Mutating a nanobody against a Dabb family protein

Target, a Dabb family protein from Alphaproteobacteria: MRASLLAGTLALASCAMSVQAEPDTEPHLTHNVFFELKDKDETAVQSLVDACYEYLAPHEGIVYFSAGPRHTDYKREVNDLNFDVALTIVFEDTAAQDAYQVTEPHLQFIEEFNENWASVRVFDSLAPSGSD

Starting nanobody, numbered sequentially along the chain: QVQLQESGGGLVQPGGSLRLSCAASGFTDTILNSSWVRQAPGEGREWVSVIDSESGALYYVDSVKGRFTIARDNVKNTLYLLMDSLKSDDTAVYYCAKSTMSAPGRIRIYWGQGTQVTVSS

Here is the predicted structure of the unmutated complex.
């Protein structure tokens, strides 16, 4: 009787629904900031980069942190040249980004450096935290 | 013209309460955050509390947690600091500050003139 081979009912335990019930980690938030400076002198550029590391890097919930001057050798048509310093922070989630926005070091950074900012462009995106 | 006008300061006994107000007018740019900052005689400025405009995320300096509450009324364009259980160490000039972003993405910080809070018996 081949119909009794539906012992696939015993596969209920093998479904291991607990394995699929495990939640993935929350998606990461990538926070990209591009600063165009009024005074673009090399010292002013380096000062802002150093301040990014001094004031911003020590925040909780940062997965990845990078700040640096624009690489001036790259001038392809697709390269946007309208910035002098780029800041990239990957936060573990949006809550970490929200907390960062109101911290004293973040506000102090803005107060000390904002007068030399000709423009600031911010790009926020969500990415899976992934298994890779 | 952008203006921030603080009010509600004064002389109060230890354990007393005050409500500070900051009336905002003339803002045409997006407000990023609003804050209360204090400066005691001979000391630097200290961020007391901050509220992010978009997320509503809050900050309080440790010395005021559980005693002070920041609040906003977006209809009246007024920021508040509700101060309870005041201590002599809270004596300072309290400033309202707002950070803005204009098109094309320029950041500015605006400051009020301050209101004096004095806690003494």
């Amino acid at each position: 009787m081949r119909a009794s081979l539906l012992a696939g009912t015993l596969a209920l335990a093998s479904c291991a629904m607990s394995v699929q019930a495990e939640p993935d980690t929350e998606p990461h938030l990538t926070h990209n900031v591009f600063f165009e400076l009024k005074d673009k002198d090399e010292t002013a550029v380096q000062s802002l980069v150093d301040a990014c590391y001094e004031y911003l890097a020590p925040h909780e919930g940062i997965v990845y942190f990078s700040a640096g001057p624009r690489h001036t050798d790259y001038k392809r048509e697709v390269n946007d040249l309208n910035f002098d310093v780029a800041l990239t922070i990957v936060f573990e989630d949006t809550a970490a980004q929200d907390a960062y926005q109101v911290t004293e070091p973040h506000l102090q950074f803005i107060e000390e450096f904002n007068e030399n900012w000709a423009s600031v462009r911010v790009f926020d995106s969500l990415a899976p935290s992934g298994s890779d | 013209q952008v203006q921030l006008q603080e009010s509600g300061g004064g002389l109060v006994q230890p354990g007393g309460s005050l409500r500070l107000s900051c009336a905002a007018s003339g803002f045409t740019d997006t407000i990023l955050n609003s804050s209360w900052v204090r400066q005691a005689p001979g000391e630097g400025r200290e961020w007391v509390s901050v509220i992010d405009s978009e997320s509503g995320a809050l900050y309080y300096v440790d010395s005021v947690k559980g005693r002070f509450t920041i609040a906003r009324d977006n209809v009246k364009n007024t920021l508040y600091l509700l101060m309870d259980s005041l201590k002599s160490d809270d004596t300072a000039v309290y400033y309202c500050a707002k950070s803005t972003m204009s098109a094309p993405g320029r950041i500015r910080i605006y400051w009020g003139q301050g209101t004096q809070v004095t806690v003494s018996s």

The structures here are computed, so read every binding effect as a prediction rather than a measurement.

Step 1. Is S99V, in CDR3, likely to strengthen binding? Prediction: Yes, and by a large margin. The binder's Ser99 has no stable partner, whereas valine rests against target Ile110, and framework Trp111 gains contact with target Glu111. A branched, nonpolar side chain probably suits this hydrophobic spot on the helix better than a hydroxyl does. This variant becomes the current lead.

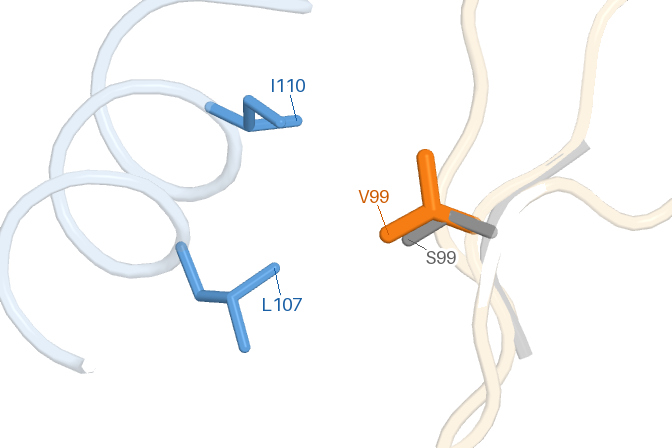
S99V near target Leu107 and Ile110, with the old side chain gray, the new one orange and target residues blue. Throughout, dashed lines are the polar contacts of just the one model drawn; the discussion ignores those that don't recur across predictions.

Step 2. How does N33T, in CDR1, compare with the current lead? Prediction: It should bind more tightly. Asparagine and threonine both only graze target Gln101 and Leu107, so the contacts do not explain the gain. The mutation is carried forward.

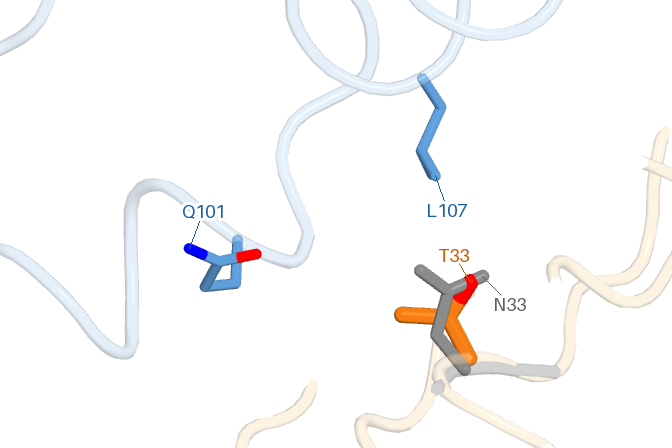
N33T beside target Gln101 and Leu107.

Step 3. What happens to binding with E54D in CDR2 and A103P in CDR3? Prediction: It likely stays put. One mutation shortens an acidic side chain and the other restricts the backbone, but neither position holds a contact with the target before or after. Neither is kept.

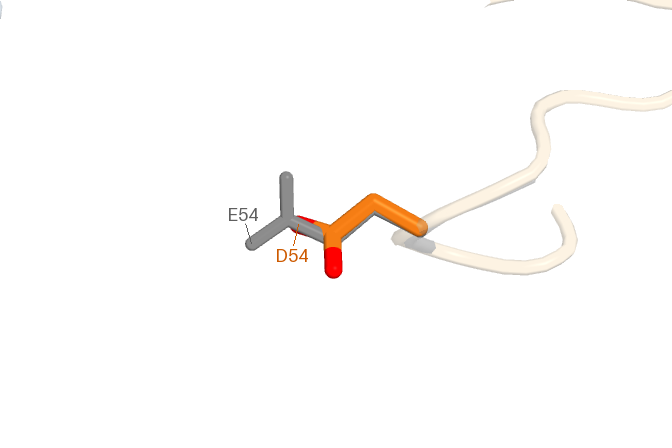
E54D, with no target residue near enough to draw.

Step 4. Is this binder improved by A57I, in CDR2? Prediction: It appears not; modelled binding worsens. The binder's Ala57 fits against target Asp98 and Val102. Isoleucine keeps only the Asp98 contact, and nearby binder Ser55 loses its own contact with Asp98. The extra bulk may push the loop off the helix, and alanine stays.

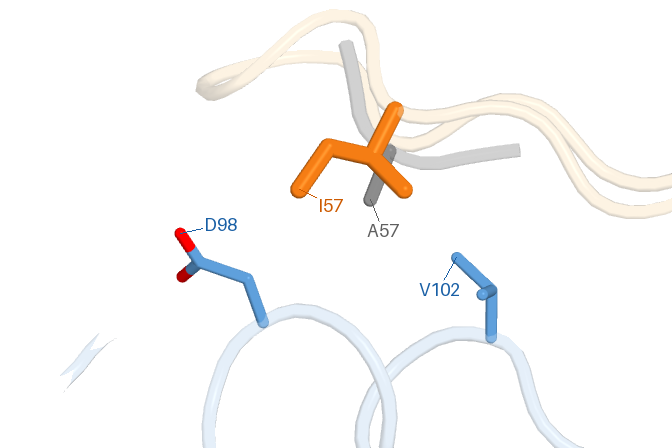
A57I beside target Asp98 and Val102.

Step 5. Might R106I, in CDR3, make this a weaker binder? Prediction: Not weaker, just about equivalent in the model. Either side chain merely brushes target Ala118, so trading a charge for a hydrophobic group seems to offer little here. The current lead is unchanged.

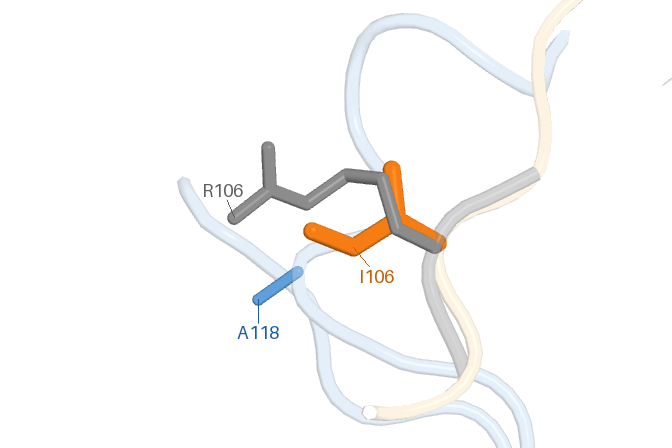
R106I beside target Ala118.

Step 6. Are V50A and S55F, both in CDR2, likely to strengthen binding? Prediction: No, they probably weaken it greatly. The binder's Val50 lies against target Val102 and Leu107, which alanine hardly reaches, while phenylalanine touches target Asp98 as serine does. Binder Thr33 gains packing against Leu107, but framework Trp47 loses a backbone hydrogen bond to target Glu104. Lost hydrophobic packing is a plausible cause, though the two mutations are not tested separately. Both are dropped.

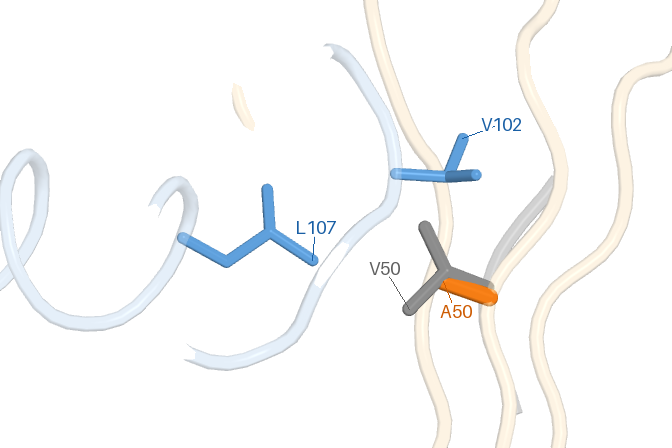
V50A beside target Val102 and Leu107.

Step 7. How does the S55R variant bind compared with the current lead? Prediction: It is expected to bind about as well. Arginine keeps this CDR2 position against target Asp98 and adds a salt bridge to it. The cost of desolvating the charges and ordering a long side chain may cancel that attraction. Serine is retained.

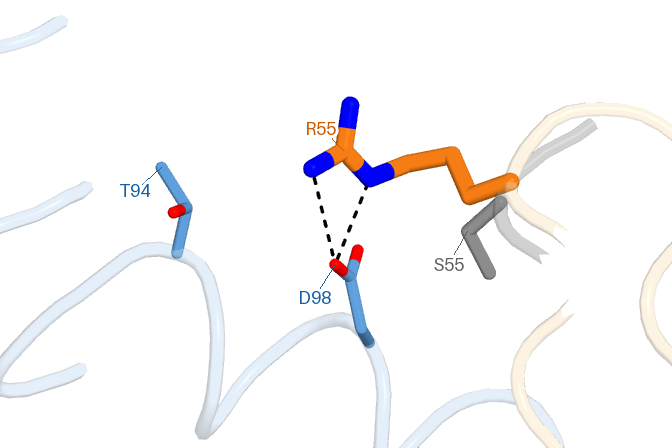
S55R with target Thr94 and Asp98.

Step 8. What happens to binding with S35A, in CDR1? Prediction: It likely goes down. Removing the hydroxyl ends a faint contact with target Leu107. Although binder Thr33 now packs against that leucine, binder Trp47 loses both its backbone hydrogen bond to target Glu104 and its contact with target Gln108. The serine, which stays, may help position Trp47.

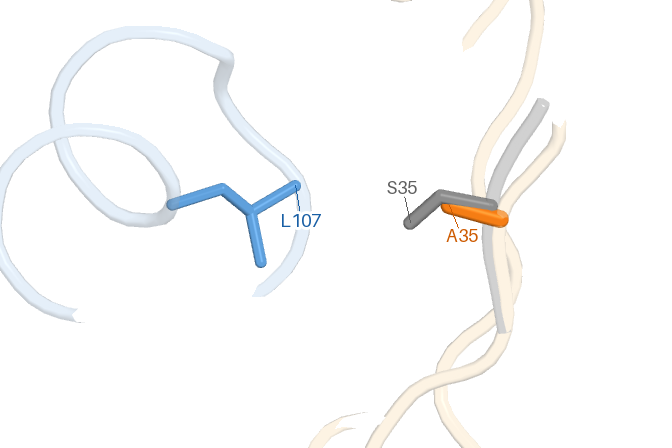
S35A beside target Leu107.

Step 9. Is this binder improved by V99K, in CDR3? Prediction: It appears not; computed binding is far worse. Valine sits against target Ile110, but the lysine variant cannot be placed reliably on the target, so its contacts are unknown. Burying a charge at a hydrophobic spot is the likely problem. Valine remains.

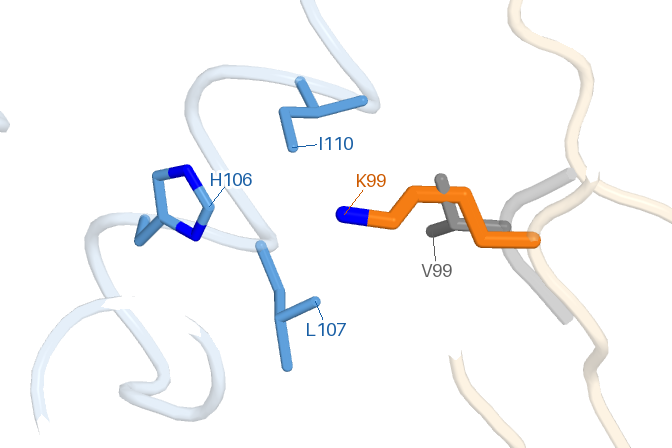
V99K with target His106, Leu107 and Ile110.

Step 10. Would D52E with A57P, both in CDR2, make this a weaker binder? Prediction: Yes, probably a far weaker one. In the current lead, Asp52 skims target Gln101 and Val102, and Ala57 meets target Asp98 and Val102. The variant yields no trustworthy model of the complex. Proline might distort the loop or glutamate might crowd it, but neither can be singled out. Both are discarded.

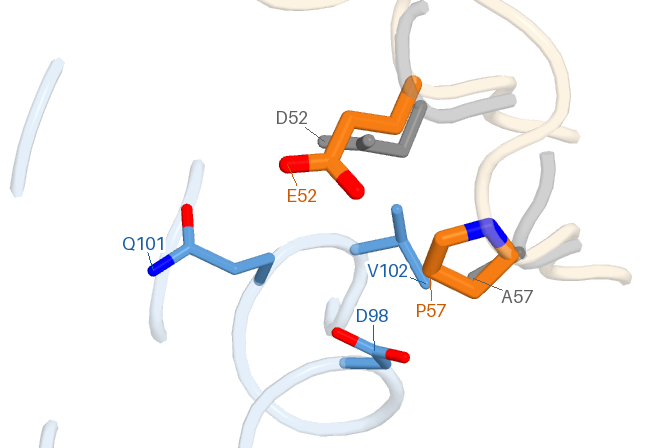
A57P and D52E with target Asp98, Gln101 and Val102.

Step 11. Are S35N in CDR1 and D52N in CDR2 likely to strengthen binding? Prediction: No, they probably weaken it sharply. Both positions keep their faint contacts, the first with target Leu107 and the second with target Gln101 and Val102. However, binder Trp47 loses the same contacts with target Glu104 and Gln108 as in step 8. That resemblance points toward position 35 without isolating it. Neither mutation is kept.

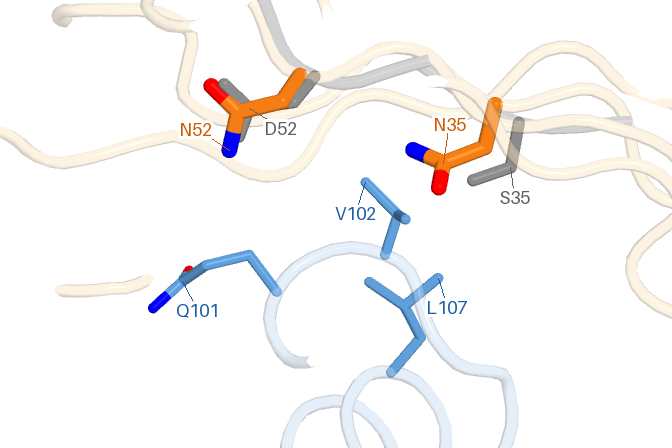
D52N and S35N with target Gln101, Val102 and Leu107.

Step 12. How does D52A alone compare with the current lead? Prediction: It should bind much the same. Alanine gives up a marginal contact with target Gln101 and still grazes target Val102. The binder's carboxylate therefore seems dispensable, and losing that charge is unlikely by itself to explain step 11. The current lead keeps Asp52.

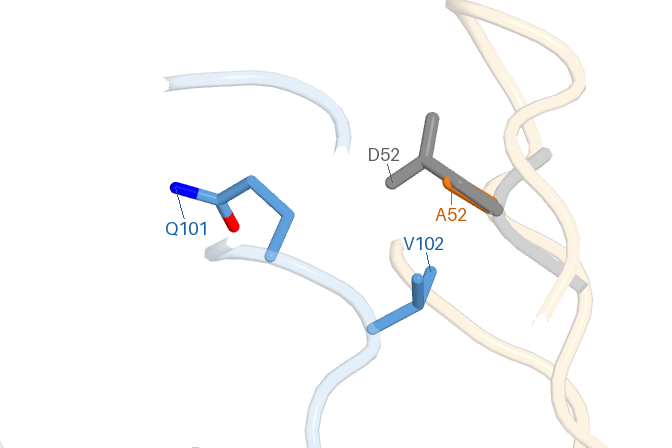
D52A beside target Gln101 and Val102.

Step 13. What happens to binding with L58I, in CDR2? Prediction: It likely holds steady. Both isomers make only glancing contact with target Val102, so moving the side chain's branch probably changes little at the interface. Leucine stays.

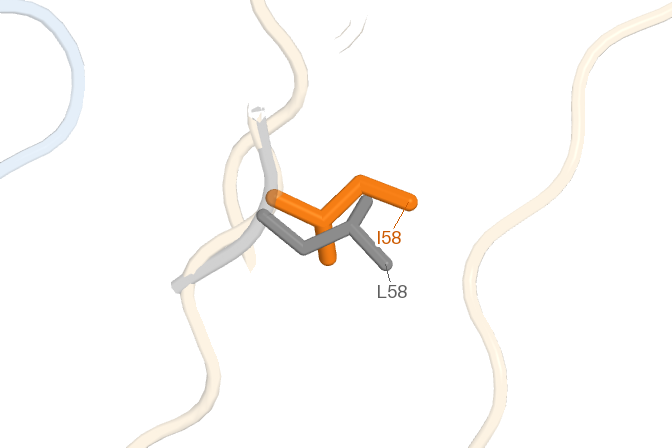
L58I, with no target residue close enough to show.

Step 14. Is this binder improved by Y59G in CDR2 with P104E in CDR3? Prediction: It appears so; modelled binding strengthens. Glycine surrenders most of the tyrosine's packing against target Val102, and the new glutamate just reaches target Ser119, where proline has no lasting contact. Binder Trp47 gains a hydrogen bond to target Glu111 but leaves target Gln108, and binder Ile107 gains contact with target Asn114. Meanwhile, binder Val99 stops packing against target Ile110, and framework Glu46 comes near the similarly charged target Glu104. The interface may be settling into a better overall fit, though neither mutation can take the credit alone. Both join the current lead.

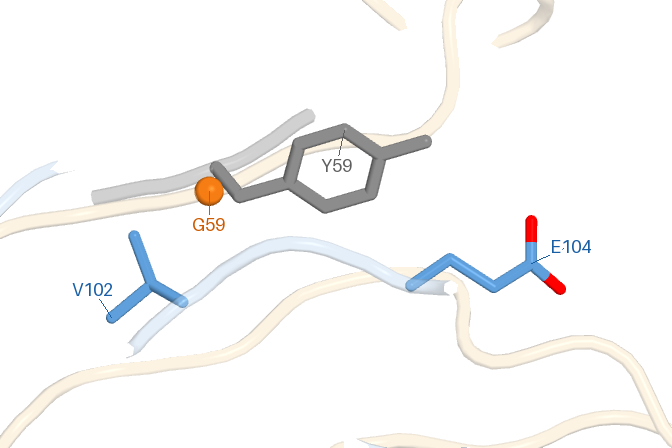
Y59G beside target Val102 and Glu104.

Step 15. Might S55D, in CDR2, make this a weaker binder? Prediction: Yes, it is expected to be weaker. Where serine packs against target Asp98, aspartate sets one negative charge beside another, and binder Ala57 loses its contacts with target Asp98 and Val102. Repulsion probably displaces the loop, which fits with arginine being tolerated here. The mutation is dropped.

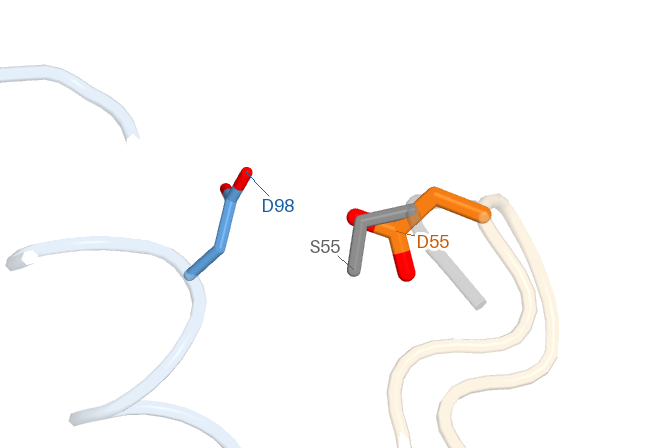
S55D beside target Asp98.

Step 16. Are M101R and R106K, both in CDR3, likely to strengthen binding? Prediction: No, they are probably neutral. Binder Arg101 hydrogen bonds to the backbone of target Val120, a residue methionine only brushes. Binder Lys106 adds hydrogen bonds to the backbone of target Asn114 and Trp117 but, like the arginine it replaces, sits near the positive target Lys38. Binder Val61 also gains contact with target Glu104. The new bonds may simply replace bonds to water, and neither mutation is kept.

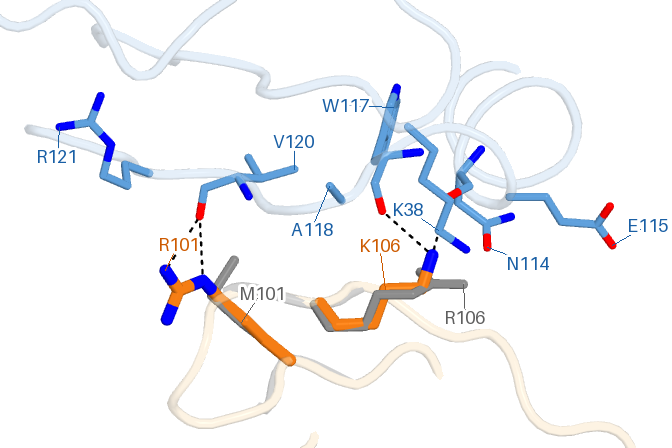
R106K and M101R with target Lys38, Asn114, Glu115, Trp117, Ala118, Val120 and Arg121.

The best design overall is the step 14 variant, which carries N33T, Y59G, S99V and P104E and is predicted to bind far better than the start.

Its sequence: QVQLQESGGGLVQPGGSLRLSCAASGFTDTILTSSWVRQAPGEGREWVSVIDSESGALGYVDSVKGRFTIARDNVKNTLYLLMDSLKSDDTAVYYCAKVTMSAEGRIRIYWGQGTQVTVSS

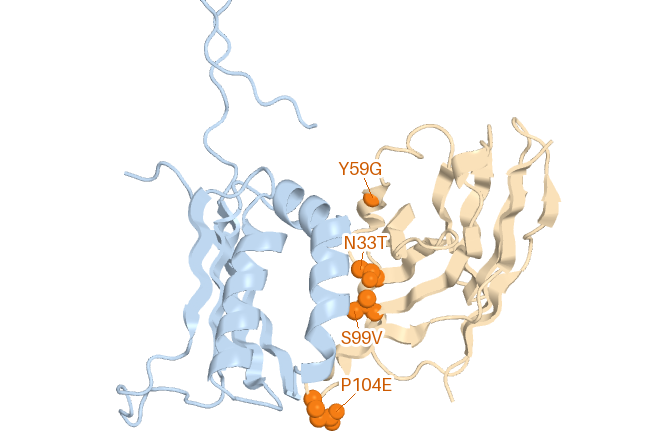
The final complex, with the target pale blue, the binder pale orange and side chains that differ from the start as orange spheres.

What does this target want from a binder? The predictions favor hydrophobic side chains along its helical surface. In the best design, binder Val50 covers target Val102 and Leu107, binder Trp47 spans target Glu104, Leu107 and Glu111, and binder Ile109 meets target Ile110 and Glu111. Framework Trp111 also rests on Glu111, and framework Arg45 forms a salt bridge with it. In CDR3, Gly105 bonds backbone to backbone with target Val120, while Ile107 lies against target Asn114, Trp117 and Val120.

Around this core, the predictions favor valine at binder position 99, even though its contact with target Ile110 does not persist, along with threonine at 33, serine at 35, a small alanine at 57, and Gly59 paired with the binder's Glu104. They argue against lysine at 99, bulk at 57 and an acid at 55 facing target Asp98, and less certainly against shrinking Val50. Extra salt bridges or hydrogen bonds from long, basic side chains at 55, 101 and 106 bring no clear predicted gain.